A minibinder against a TF-B3 domain-containing protein from Paniceae

The surface our binder covers is a stretch of beta sheet, the loops beside it and a neighbouring helix, where aromatic and aliphatic side chains mix with charged ones. It belongs to a TF-B3 domain-containing protein from the Paniceae grasses, and our sequence may be just one domain of that protein.

Here is the target: MQVCRPVLVLRKPLVMSYLSRQQNYLGITRAEYDRCFRRPGLLTADEHGGVHGRGGLPLRALDRRGVQHRMVLAHLKKTYRLRAGWGRFLRNAGVRQDDGGHVGDVVEVWAFRSPAWGTKLGLVLLHYTKEEDAQMTMEMSSRRRRSPCRQPSRLCP

And here is the starting binder, 89 residues long: MIFSYFELVSSDFILYAAVTENRVVFLLNIPSAREIKVLVVKVKDFNDKVIEKILRILARELRKTSKVSPKKIKEAKKILKEVLEEVKK

A model of the two together, with the target as the first chain:
Amino acid sequence: MQVCRPVLVLRKPLVMSYLSRQQNYLGITRAEYDRCFRRPGLLTADEHGGVHGRGGLPLRALDRRGVQHRMVLAHLKKTYRLRAGWGRFLRNAGVRQDDGGHVGDVVEVWAFRSPAWGTKLGLVLLHYTKEEDAQMTMEMSSRRRRSPCRQPSRLCP
Amino acid sequence: MIFSYFELVSSDFILYAAVTENRVVFLLNIPSAREIKVLVVKVKDFNDKVIEKILRILARELRKTSKVSPKKIKEAKKILKEVLEEVKK
Repeated sequence: MQVCRPVLVLRKPLVMSYLSRQQNYLGITRAEYDRCFRRPGLLTADEHGGVHGRGGLPLRALDRRGVQHRMVLAHLKKTYRLRAGWGRFLRNAGVRQDDGGHVGDVVEVWAFRSPAWGTKLGLVLLHYTKEEDAQMTMEMSSRRRRSPCRQPSRLCP
Repeated sequence: MIFSYFELVSSDFILYAAVTENRVVFLLNIPSAREIKVLVVKVKDFNDKVIEKILRILARELRKTSKVSPKKIKEAKKILKEVLEEVKK
């Protein structure tokens, strides 16, 4: 089943290893990959095979300004990695690699498909400083408790 | 989590809006220009001013291929107003 709509796939707090210039990737655990990419059907069989194949699955990610970054989603050992353009994404988001001040910032991974990209899987990567993320959390707390969505399809926890 | 999802599919563009607890994520997809525009707005900051910004972006992109029309802009505005009503809940 292919995803056409933008969906929130994964939300990751940044840790020092994701800020490492030498490593230069976002880590994704096997549990996260299974829960957020594989089981919901975000990936076609060919794409899933590509993630596990030599070289990984090439894809494009947009940042919040719509700038495209070439990425590779790849399986390595017992984990998954979003790599290649990761450092450029961080730089464009104002995140300095090897700077522990960014630990605790949050990156959201959204997935979509568009006819403009030949129905290939695309990502949107949204960076929030820990202050921005905390502010949004407090704003939620000031609103009336929200009802569950009438459209209960579970895309990713 | 996504609480509500809005979609307008037109012959010349696709507008997506995903409403979460604290923000709205818009994707404006214009296949003829091979362009996808992204806008992320906090729920508290989403208002008519932001709607007009999105409509100006849409009109500008459609004008590049002579595809802009008042009907398309009106349809997009209607969907964006529905998103606004959703975030006010």

Every structure and every effect on binding that we discuss is a computer prediction, and none is measured. In each round we make substitutions in the working design, the best so far, and compare the result with it.

1. We begin with E21->K, V38->L and A59->S. The binder's loop residue E21 meets target M140 and R143, its strand residue V38 rests against target L62, R64 and G66, and A59 makes no lasting contact. Computed binding holds level, so we keep the starting design. The pose shifts, K21 lets go of the target and L38 keeps only L62. These contacts may be dispensable, or the substitutions may offset one another.

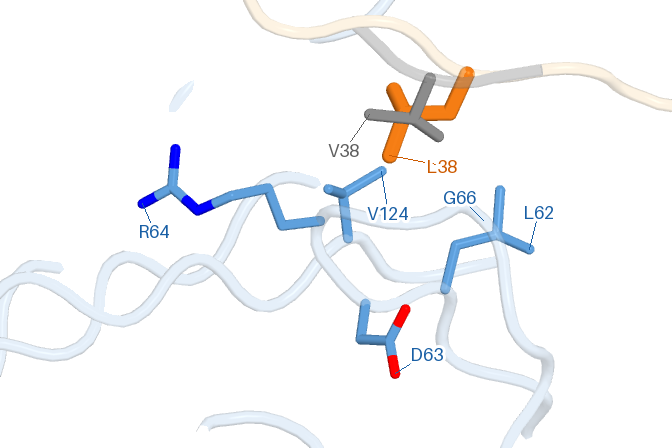
V38->L beside target L62, R64 and G66, with the old side chain in gray, the new one in orange and target residues in blue. Here and below, any dashes link polar atoms that lie close in one sampled model; the text goes by what most predictions agree on, which may be fewer bonds.

2. Next is Y5->G, in the binder's first strand, where the tyrosine lies against target R5 and P6. Computed binding is about the same, and the tyrosine stays. Glycine forms a backbone hydrogen bond to R5, so either the ring adds little or the new bond makes up for it.

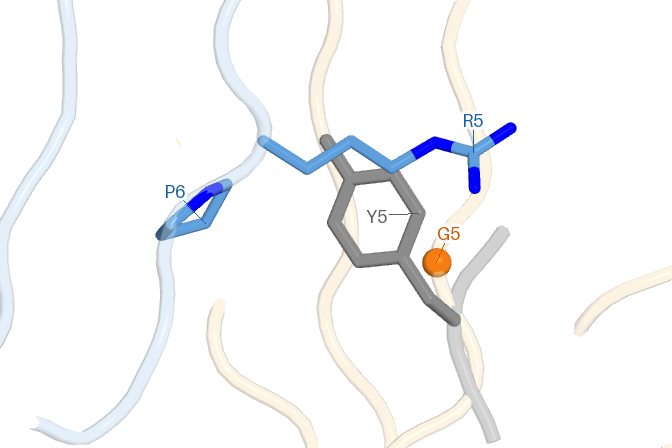
Y5->G with target R5 and P6.

3. Now take N22->R with R23->T. The binder's N22 sits in a loop against target M136 and M140, while R23 forms a salt bridge with target E108 and a hydrogen bond to Y128, close to the like-charged R11. Computed binding goes up sharply, and this becomes the working design. R22 bridges to both E108 and D133 and still lies along the methionines, though it too is near R11. T23 only grazes the target. The arginine seems better placed here, but this round cannot separate the two substitutions.

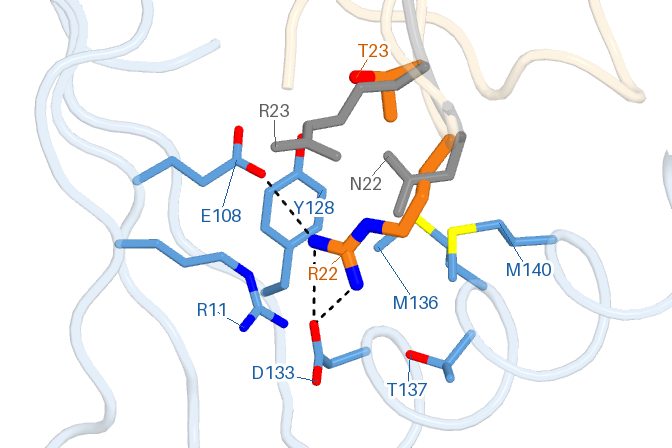
N22->R and R23->T among target R11, E108, Y128, D133, M136 and M140.

4. With E21->P we replace the binder glutamate that leans on target M140. Down goes computed binding, a long way, and we keep E21. Proline still touches M140, but its neighbour R22 no longer does, and the binder's N-terminus leaves target P148. Proline's restricted backbone may distort the loop that presents the arginine.

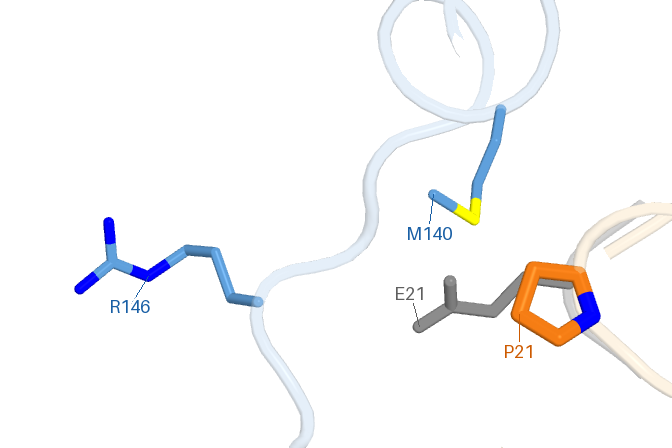
E21->P near target M140 and R146.

5. R34->G removes a side chain in the binder's fourth strand that only skims target A116 and W117. Computed binding goes up, and we carry G34 forward. Glycine just brushes A116, while elsewhere binder Y16 reaches target V3 and R22 gains a hydrogen bond to target T137. Perhaps losing a long, little-used side chain lets the binder settle.

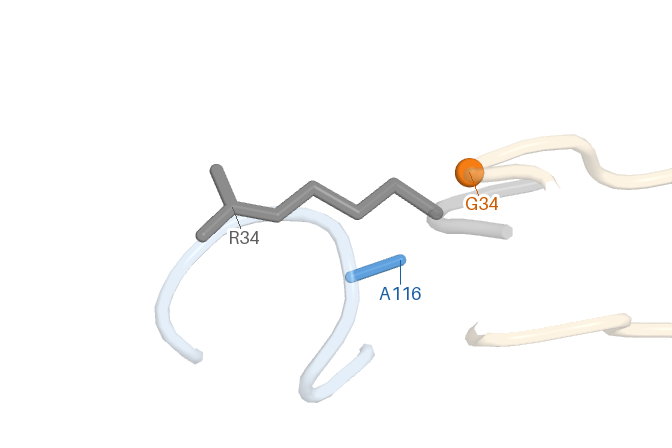
R34->G next to target A116.

6. Here we combine V25->I, L27->T and K44->E. The binder's V25 touches target W110, L27 fits against P6 and F112, and K44 forms a salt bridge with E139. Computed binding goes down steeply, and we discard the set. No reliable complex emerges, so we have no new contacts to inspect. A small polar residue on a hydrophobic patch and a glutamate facing a glutamate are both plausible causes.

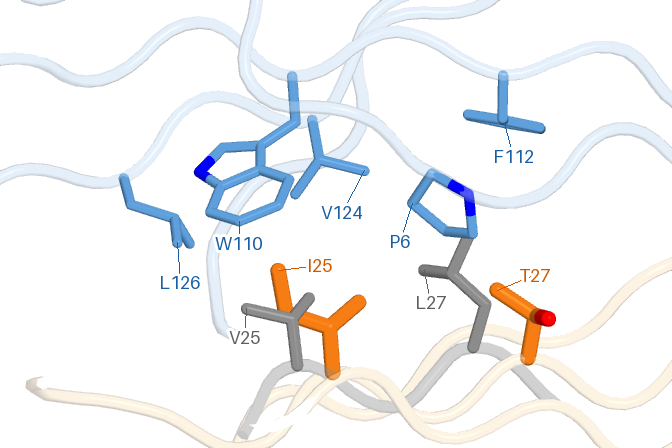
V25->I and L27->T with target P6, W110 and F112.

7. V43->Q changes a binder loop residue that lightly touches target R143. The result is that computed binding goes down, so valine remains. Glutamine makes hydrogen bonds to target R143 and R146, but binder R22 loses its salt bridge to E108. The new bonds apparently do not pay for what is disturbed.

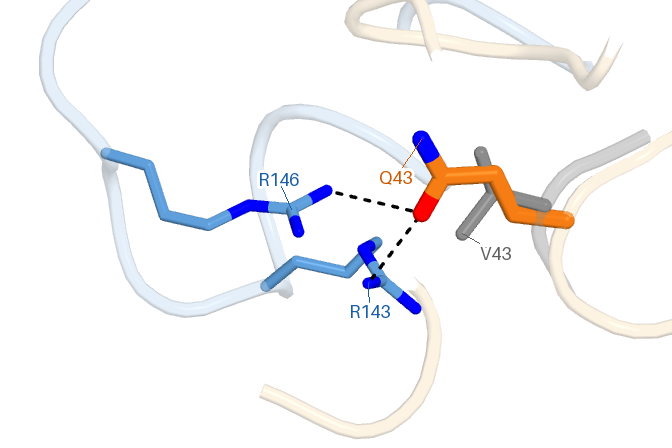
V43->Q with target R143 and R146.

8. Consider V9->K, I36->V and K88->R together. Of these binder residues, only I36 has steady partners, namely target L62, F112 and W117. Computed binding goes up, and all three join the working design. V36 keeps the same partners, K9 and R88 stay clear of the target, and binder P31 now meets target P115. Valine evidently suffices for this hydrophobic spot, but we cannot tell which substitution brings the gain.

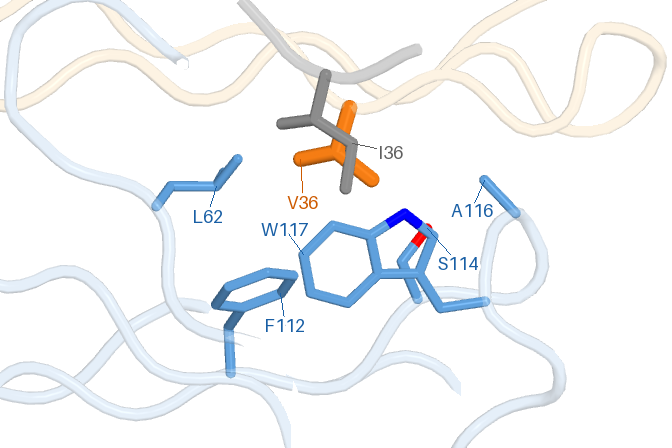
I36->V against target L62, F112 and W117.

9. We turn to I2->L, E21->Q and K42->M. The binder's I2 nestles against target V7 and W110, E21 against M140, and K42 against M136. This set sends computed binding down, and we leave it behind. Q21 and M42 keep their partners, but L2 leaves V7 and W110 and merely grazes target C149. Binder R22 also loses M140. The displaced residue 2 is a reasonable suspect, though it is not tested alone.

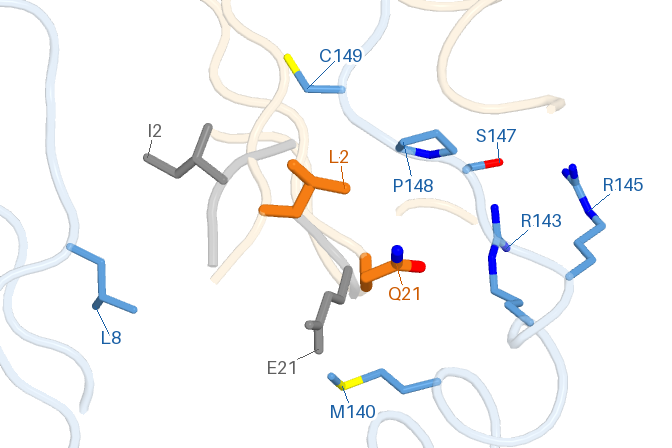
I2->L and E21->Q with target L8, M140, R143 and C149.

10. M1->D puts an acid at the binder's N-terminus, where methionine faintly touches target L8 and P148. We see no real change in computed binding and retain M1. Aspartate finds no lasting partner, which suggests that this position contributes little.

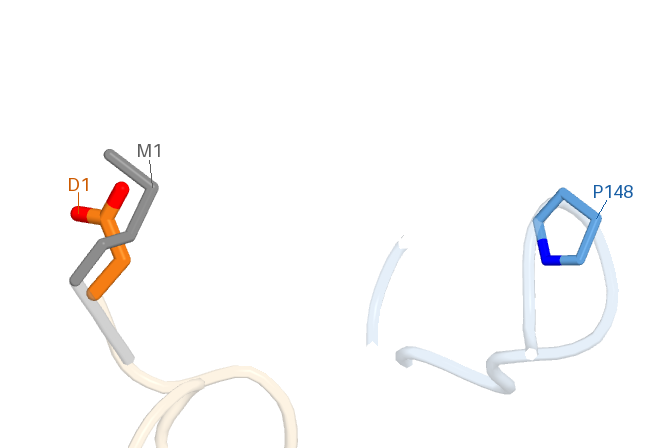
M1->D near target P148.

11. R22->N restores the binder's original residue, replacing the arginine that pairs with target E108 and D133 and lies along M136 and M140. Computed binding goes down by a large margin, so R22 stays. Asparagine retains only M136. This single substitution shows how much the working design depends on the arginine, most likely for its charge and reach.

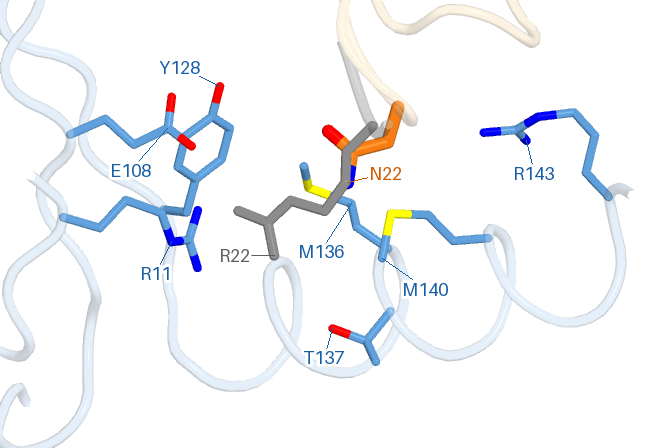
R22->N among target R11, E108, M136 and M140.

12. In L27->M, we swap the binder's third-strand leucine, which sits against target P6 and F112. With methionine, computed binding goes down, and we keep leucine. The partners are unchanged, so the contacts do not explain the drop. The branched, less flexible leucine may simply fit better.

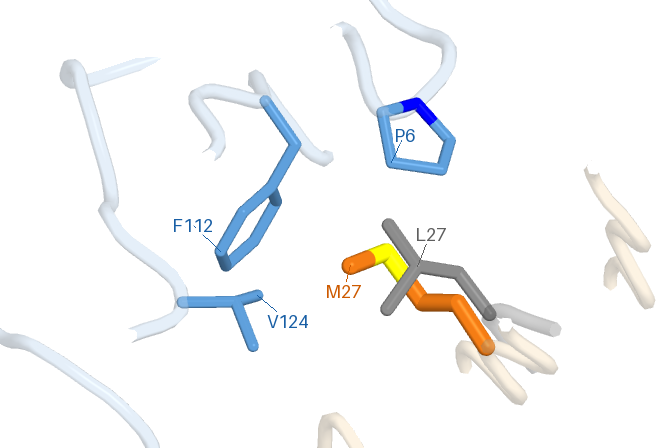
L27->M with target P6, F112 and V124.

13. R22->E reverses the charge of the binder residue that bridges target E108 and D133 near R11. Computed binding goes far down, and the working design stands. The prediction yields no dependable placement of the binder. Repulsion from the two acids probably outweighs any attraction to R11.

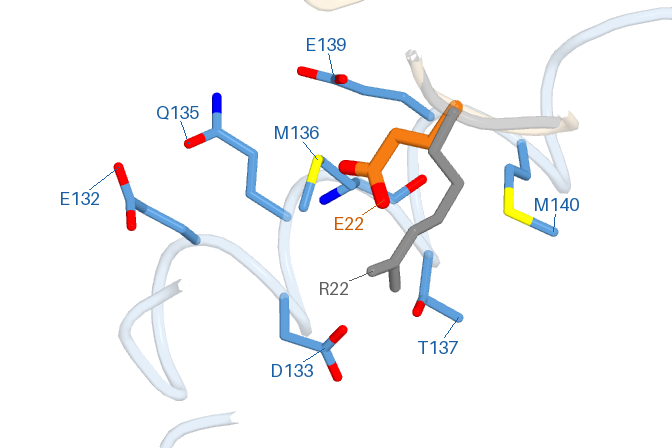
R22->E laid onto the earlier design's pose, beside target D133, M136 and M140.

14. N29->G takes away a side chain in the binder's third strand that hydrogen-bonds to target S114. Up goes computed binding, and we adopt G29. Glycine hardly touches S114 and A116, but binder P31 moves from target P115 to A116, and G34 gains a backbone hydrogen bond to target W117. The extra room seems to let the binder sit more snugly against this loop.

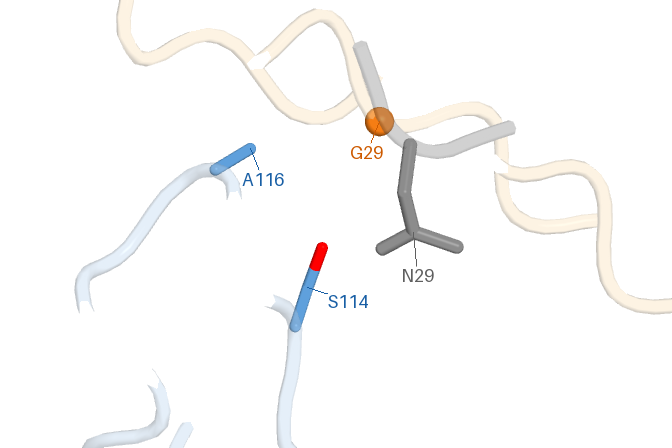
N29->G beside target S114 and A116.

15. Now come R22->G, L27->F and E35->V. The binder's R22 holds its salt bridges to target E108 and D133, L27 contacts P6 and F112, and E35 skims A116 and W117. Computed binding goes down heavily, and none of the three is kept. The pose shifts, with F27 meeting target P6, W110 and V124, and V35 meeting L62 and F112, while G22 makes no salt bridge. Losing the arginine could be explanation enough, given round 11, although the other substitutions may contribute.

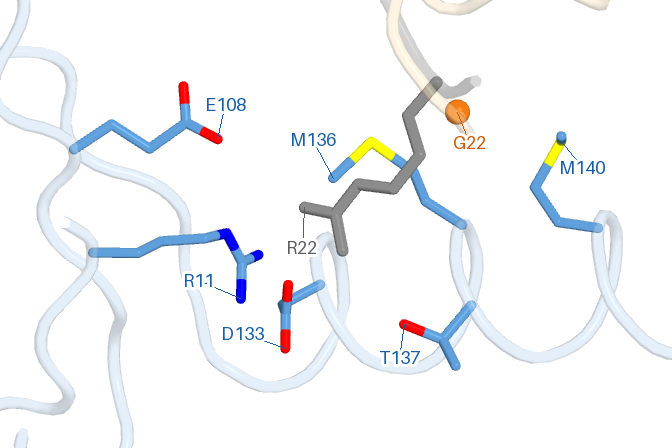
R22->G among target R11, E108, D133, M136 and M140.

16. We try Y5->G in the current working design, where the binder's tyrosine still covers target R5 and P6. Computed binding stays roughly where it is, and so we keep Y5. This time glycine only brushes R5, without the hydrogen bond of round 2, which suggests that the ring itself adds little.

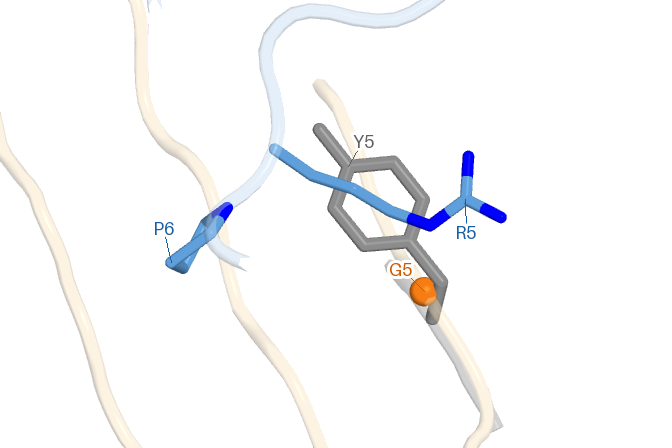
Y5->G alongside target R5 and P6.

Our best design is therefore the one from round 14, carrying V9->K, N22->R, R23->T, N29->G, R34->G, I36->V and K88->R. Its computed binding is far above that of the start, and its interface is predicted with confidence.

Here is its sequence: MIFSYFELKSSDFILYAAVTERTVVFLLGIPSAGEVKVLVVKVKDFNDKVIEKILRILARELRKTSKVSPKKIKEAKKILKEVLEEVRK

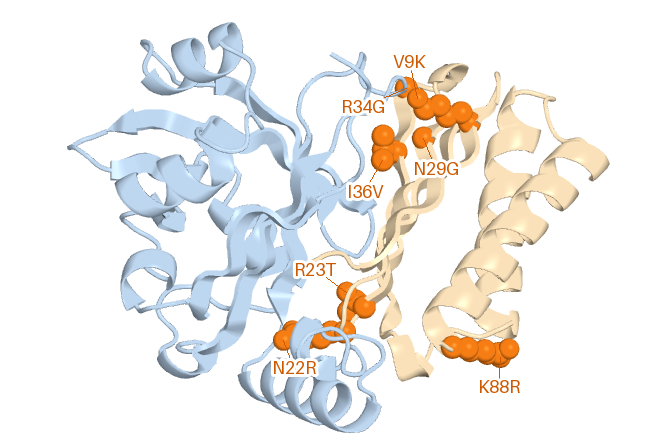
The final complex, with the target in pale blue, the binder in pale orange and the side chains that differ from the start as orange spheres.

So what does this target want? Above all, the predictions favor arginine at binder position 22, reaching target E108 and D133 while lying along M136 and M140. Asparagine or glutamate there is very costly, as is proline next door at 21.

Across the sheet, the favored design offers hydrophobic side chains: I2 and V25 at target W110, L27 at P6 and F112, and V36 at L62, F112 and W117. Leucine does better than methionine at 27, while the evidence for the others comes only from combined substitutions. The same caution applies to binder K44, which pairs with target E139.

Beside the target loop from S114 to W117, the predictions favor glycine at binder positions 29 and 34, and positions 1 and 5 appear tolerant. Finally, they warn against adding hydrogen bonds for their own sake: valine beats glutamine at 43, where the extra bonds come with the loss of the salt bridge to target E108.